# Design review: a minibinder against a Zhongshania hemerythrin-like protein

A lone tryptophan, close to a pair of tyrosines, marked the helical binding site on the target, a hemerythrin-like domain-containing protein from Zhongshania. All structures and binding outcomes here were computed, and none was measured.

Target sequence: MQYLLDQLEQDHHRILQMMYSLSNELNHYSNGDNCTKILNILNYIRVYPEIWHHPTEDVLFNQLLSKPSISFKAVNELLKEHPHLEALSVELSGIYQECQSLESPPSHQTLQLSRHYCAKQISHIRAERNIFDAIKQRFNESDWHTVNEQLRANANRNTANNVTAVSLSPTSNDAQ

Starting binder, 71 residues: SREQFIDNLLSLFRRFEDAAGAYPEIQAFLRGAREQLEEAARAGASLDELYDLADADRLEFPDRLFDTIRQ

Structure prediction before any mutation:
Amino acid sequence: MQYLLDQLEQDHHRILQMMYSLSNELNHYSNGDNCTKILNILNYIRVYPEIWHHPTEDVLFNQLLSKPSISFKAVNELLKEHPHLEALSVELSGIYQECQSLESPPSHQTLQLSRHYCAKQISHIRAERNIFDAIKQRFNESDWHTVNEQLRANANRNTANNVTAVSLSPTSNDAQ
Amino acid sequence: SREQFIDNLLSLFRRFEDAAGAYPEIQAFLRGAREQLEEAARAGASLDELYDLADADRLEFPDRLFDTIRQ
């Protein structure tokens, strides 16, 4: 299961590269630009990280909280940030999809929210590094067994919520 | 249960496929991965074999998507 953390760290590298690209697009944004690059970056985040990476981290973080001598505040803040980041990405994607469809530029407020999202995502990933180190040091075979069982049961949050699927709405399928 | 485990794996790849609607080549890769899992399940593959098949495609998928989006 050390392999799992290595894969999540590789995911972090890709997400950070996307956030760096987003920051660059926002810093060089001009009135004549379209929003396609920004929307593609948000699509990356919503297609893979939010469907697999965040739920997998949630399983790991909750298992870590079950262990003694762990700072609950830092881990709980990271858990709370996942739905917050997901809500921001959904909001921003909707705004940029509308900008693209209407051929209108994003507002200054939208660009500021996008910069906040970018900074929050980077800060979030950096804070997770210390938590991954704690997991590497403290998880035994029983912990990894529990995580594996939880991942198999929780691999698709859609099956736990039959009413709605994250980012799998009919709008997602039709928005090309 | 075996049925629930298989349903969870297929649902994950369906969610990826649906989310990747803007990227036809990525969607085709994910559809192929889901169909491979369906065929292996029908052929009686063990849960460990199904998990390993799914994990290989899950590991490859983000690199393909990343490269596609950078263009």

The binder met the target through helix 1, the loop after it, and helix 3. Each variant was built on and compared with the baseline, the best design up to that point.

## The loop and helix 1

The first edit was Tyr23Val, in the binder's loop, where the tyrosine had hydrogen-bonded to target Asn40 and Asn43 and rested against the latter. Predicted binding was greatly reduced, and the edit was dropped. The variant could not be placed reliably on the target. A short, nonpolar valine probably could neither reach the asparagines nor satisfy their amides.

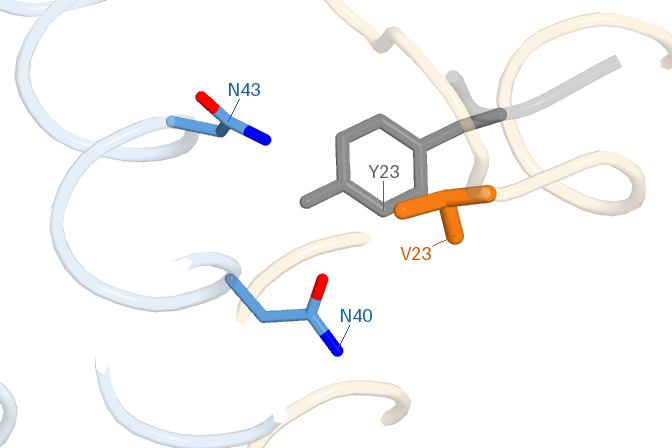
Tyr23Val near target Asn40 and Asn43, with the old side chain in gray, the new one in orange and target residues in blue. Dashes in these pictures mark polar contacts in a single prediction; the description keeps to bonds found in a majority of the models.

Asn8Ser in helix 1 came paired with Asp55Glu in helix 3. Asn8 had hydrogen-bonded to target Thr159, while Asp55 had no consistent partner. The variant scored above the starting design and became the baseline. Ser8 lay against target Ala155, and Glu55 still made no lasting contact. The smaller serine may have fitted better, but neither edit could be credited alone.

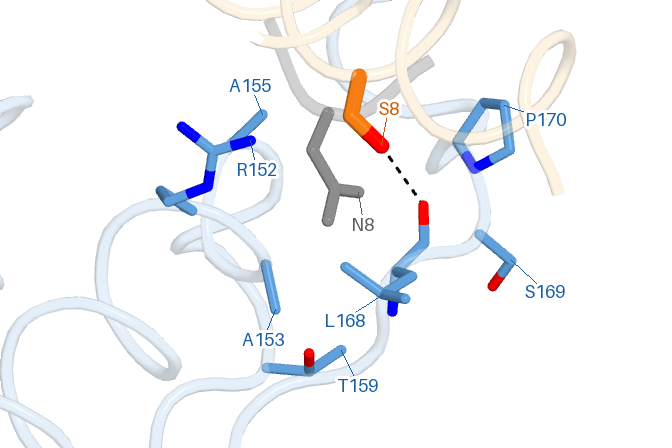
Asn8Ser, with target residues including Arg152, Ala155 and Thr159.

Phe16Met replaced a helix 1 ring that had nestled among target Tyr48, Ile51 and Trp52. It underperformed by a wide margin in silico and was discarded. Methionine kept only Ile51, although binder Ala20 now met target Val47. A flexible chain seemed a poor substitute for a broad, flat ring against the target's aromatic side chains.

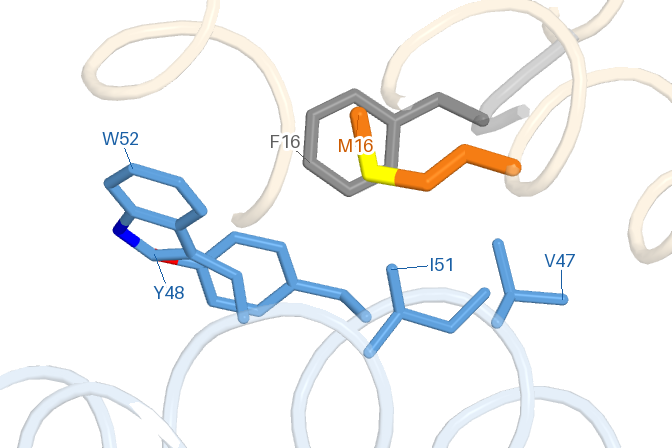
Phe16Met beside target Val47, Tyr48, Ile51 and Trp52.

Arg14Gln removed a charge from a binder helix 1 position that had no stable contact with the target. Predicted binding was essentially unchanged, and the baseline stood. Glutamine found no partner either, which suggested that the position contributed little to the interface.

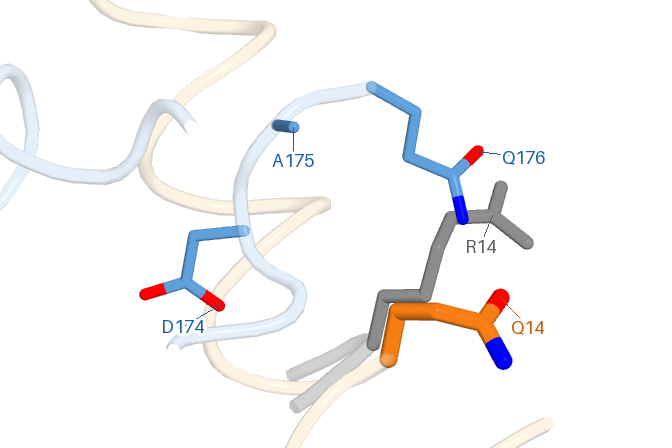
Binder Arg14Gln, with target Asp174, Ala175 and Gln176.

Phe5Asp put an acid near the start of helix 1, where the ring had leaned on target Arg152. The variant scored about level with the baseline and was not kept. Asp5 hydrogen-bonded to target Asn156, as did binder Ser8, so polar contacts may have offset the lost packing.

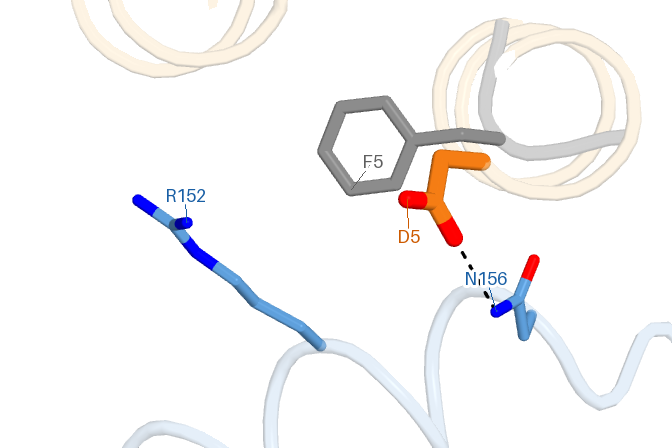
Phe5Asp with target Arg152 and Asn156.

## Helix 3 and the loop along the tyrosine-bearing helix

Arg58Lys exchanged one positive side chain for another in helix 3. The arginine had hydrogen-bonded to target Tyr48 and lain against Trp52. The edit was predicted to impair binding severely and was rejected. Lysine still touched Trp52 but lost the bond to Tyr48, and binder Pro62 lost contact with target Arg14. Charge alone was apparently insufficient here, and arginine's reach and flat, hydrogen-bonding tip probably mattered.

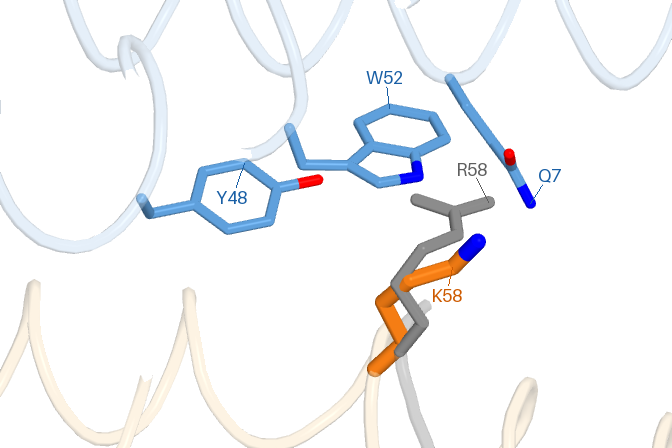
Arg58Lys among target Gln7, Tyr48 and Trp52.

Near the end of helix 3, Ile69His altered a residue that had sat against target Met18, Asn40 and Tyr44. This variant scored far below the baseline, so isoleucine stayed. No dependable bound arrangement emerged. A polar, rigid imidazole was plausibly a poor match for the largely nonpolar surface of the methionine and tyrosine.

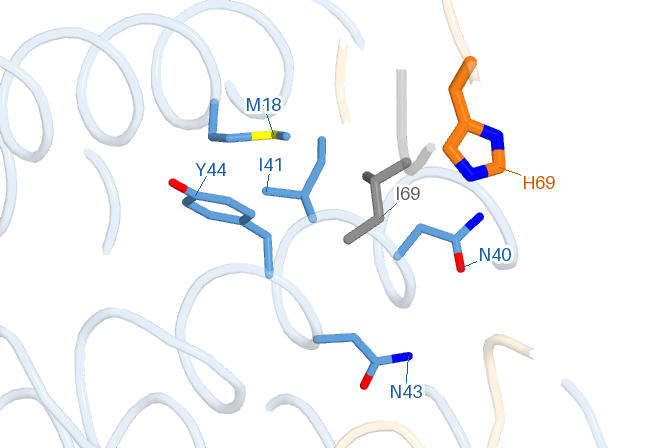
Ile69His, overlaid on the earlier design's pose, with target Met18, Asn40, Ile41, Asn43 and Tyr44.

The next variant combined Arg14Val with Tyr23Phe. Binder Arg14 had lacked a regular partner, whereas Tyr23 had hydrogen-bonded to target Asn40 and Asn43. Predicted binding was reduced, and neither edit was retained. Phe23 touched the same asparagines without hydrogen bonds, the binder shifted, and its Ala20 met target Val47. Val14 stayed unengaged. The missing hydroxyl was the likelier cause, though the edits were not separated. Keeping a ring may explain why the loss was milder than with Tyr23Val.

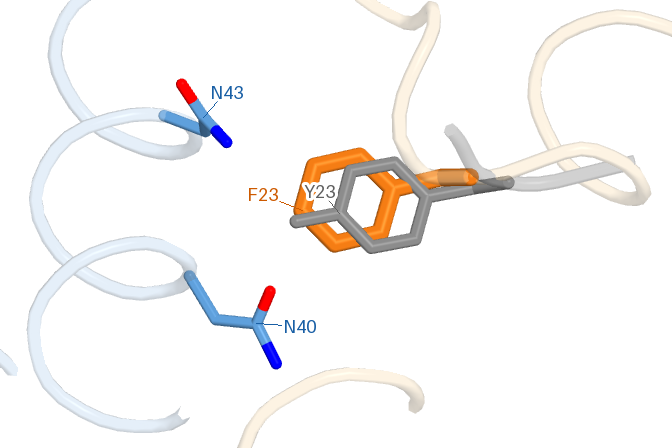
Tyr23Phe next to target Asn40 and Asn43.

Pro62Asn changed a helix 3 residue that had rested on target Arg14 and Tyr48. It outperformed the baseline in silico and was carried forward. Asn62 kept the Tyr48 contact, gave up Arg14, and hydrogen-bonded to target Asp11 and Tyr44. Nearby, binder Glu55 gained a hydrogen bond to target Gln7, and binder Arg58 settled against Tyr48. The amide probably satisfied polar groups that proline could not, and removing proline's backbone constraint may also have helped the helix seat itself.

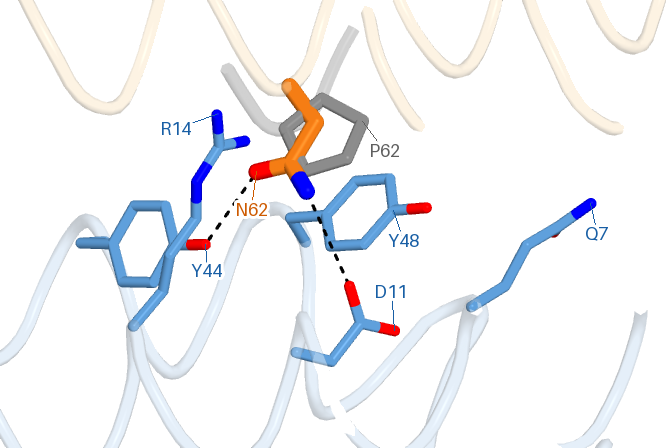
Pro62Asn with target Gln7, Asp11, Arg14, Tyr44 and Tyr48.

## The flank around target Ile51

Arg15Lys shortened a helix 1 side chain that had lain against target Ile51. Predicted binding was about the same, and the baseline was retained. Lysine made the same contact, presumably because either side chain could offer a hydrocarbon stem to the isoleucine.

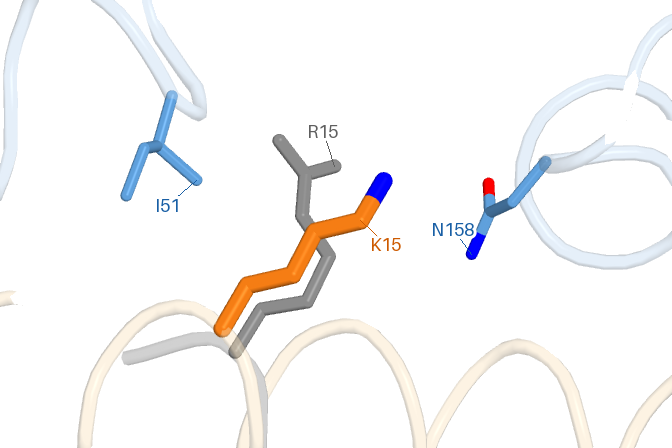
Arg15Lys near target Ile51 and Asn158.

Arg15Lys was then joined by Tyr51Val in helix 3. Arg15 had contacted target Ile51, while binder Tyr51 had only grazed target Arg152. The pair was neither superior nor inferior by the score and was set aside. This time Lys15 lay against target Asn158 and hydrogen-bonded to its backbone, while Val51 just brushed Arg152. So marginal a contact apparently did not need a ring.

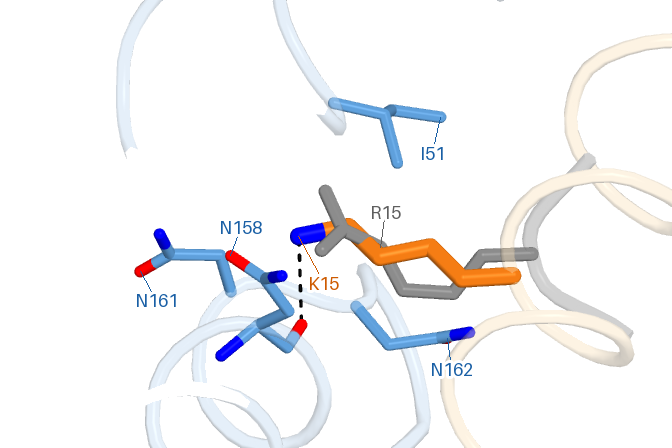
Arg15Lys with target Ile51, Asn158, Asn161 and Asn162.

Another variant coupled Ser11Asp with Arg15Lys, at helix 1 positions that had touched target Thr159 and Ile51, respectively. It performed much like the baseline in silico and was not adopted. Binder Asp11 had no persistent partner, and Lys15 stayed on Ile51. The serine's contact with Thr159 appeared dispensable.

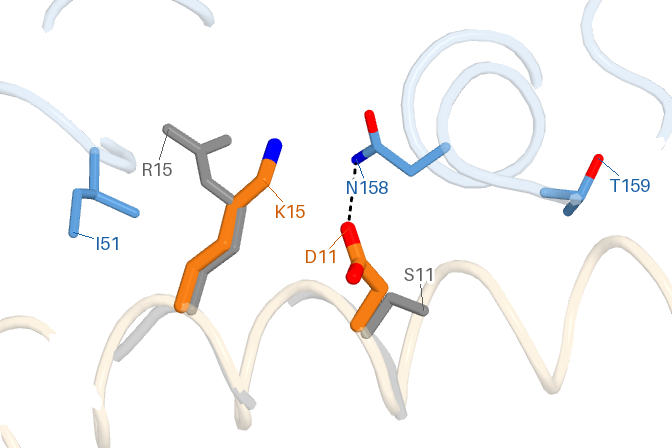
Arg15Lys and Ser11Asp with target Ile51, Asn158 and Thr159.

## The target's C-terminal side and the central tyrosines

Ser8Asn and Asn62Pro together restored two starting residues. Ser8 had sat against target Ala155 and Asn156, while Asn62 had hydrogen-bonded to target Asp11 and Tyr44 and touched Tyr48. The variant was inferior by the score, so Ser8 and Asn62 stayed. Asn8 touched only Asn156, and Pro62 returned to target Arg14 and Tyr48 without the hydrogen bonds. Binder Glu55 lost its bond to target Gln7, and binder Arg58 its packing against Tyr48. This reversed the changes seen with Pro62Asn alone, pointing to position 62, though position 8 may have contributed.

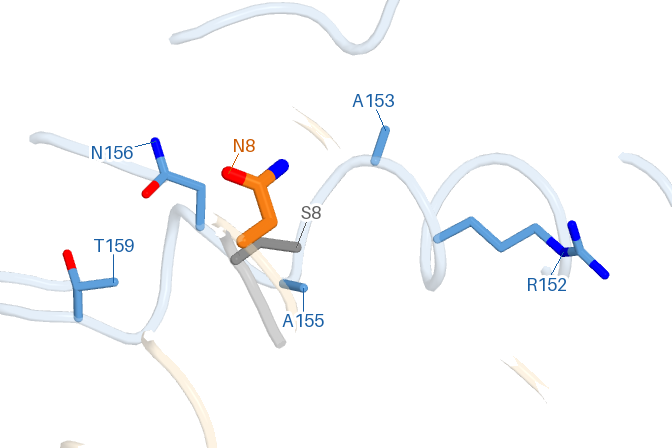
Ser8Asn with target Arg152, Ala153, Ala155, Asn156 and Thr159.

Leu9Lys and Arg15Lys were tried together in helix 1, where Leu9 had made no sustained target contact and Arg15 had met target Ile51. Predicted binding was effectively unchanged, leaving the baseline in place. Lys9 skimmed target Ala155, and Lys15 lay on target Thr159 and hydrogen-bonded to its backbone. The bond from binder Glu55 to target Gln7 disappeared. Lys15's changing partners across variants suggested a loosely held side chain.

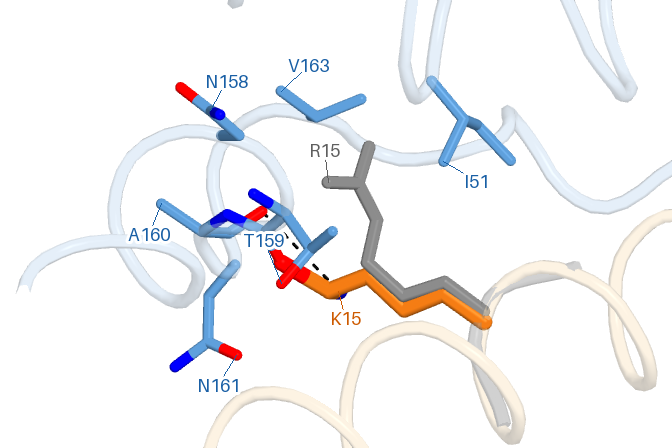
Arg15Lys with target residues including Ile51, Asn158 and Thr159.

Phe5Val placed a small, branched side chain where the binder's ring had contacted target Arg152. It scored on a par with the baseline and was not taken up. Val5 made no durable contact. Since neither valine nor aspartate carried a clear penalty, the ring probably added little, with or without replacement hydrogen bonds.

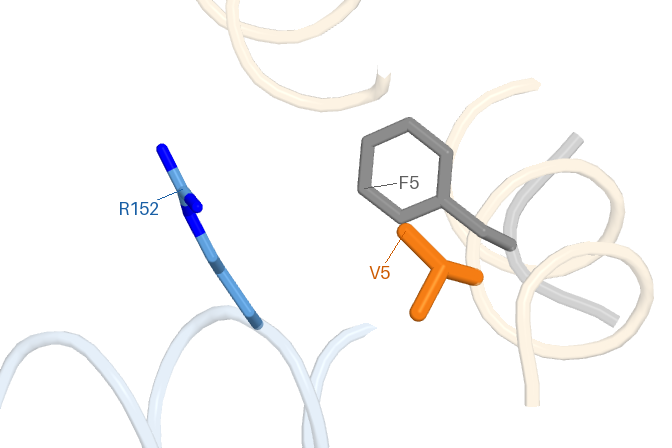
Phe5Val beside target Arg152.

## The whole interface

The best design carried Asn8Ser, Asp55Glu and Pro62Asn. It scored far above the starting design, and its interface was predicted with confidence.

Final binder: SREQFIDSLLSLFRRFEDAAGAYPEIQAFLRGAREQLEEAARAGASLDELYDLAEADRLEFNDRLFDTIRQ

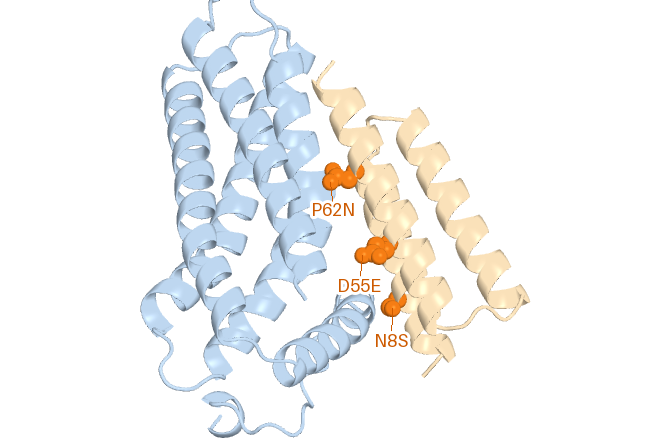
The final complex, with the target in pale blue, the binder in pale orange and side chains that differ from the start as orange spheres.

The predictions favored a binder that covered the target's aromatic helix while hydrogen-bonding to the polar groups on and around it. They preferred an aromatic ring at binder position 16 against target Tyr48, Ile51 and Trp52, and an aliphatic side chain at 69 against Met18 and Tyr44. The favored polar residues were tyrosine at 23 for target Asn40 and Asn43, arginine at 58 for Tyr48, and asparagine at 62 for Asp11 and Tyr44. Binder Ser8 and Glu55 were favored as a pair.

Binder Phe61, Leu65 and Phe66 extended the modelled nonpolar contact, and Asp48 and Asp63 formed salt bridges with target Arg152 and Arg14, respectively, but none of these was varied. Binder positions 5, 9, 11, 14, 15 and 51 tolerated substitutions without predicted gain. The changes to avoid, by these predictions, were losing the ring at 16, replacing the tyrosine at 23, shortening arginine to lysine at 58, restoring proline at 62 and putting a polar histidine at 69.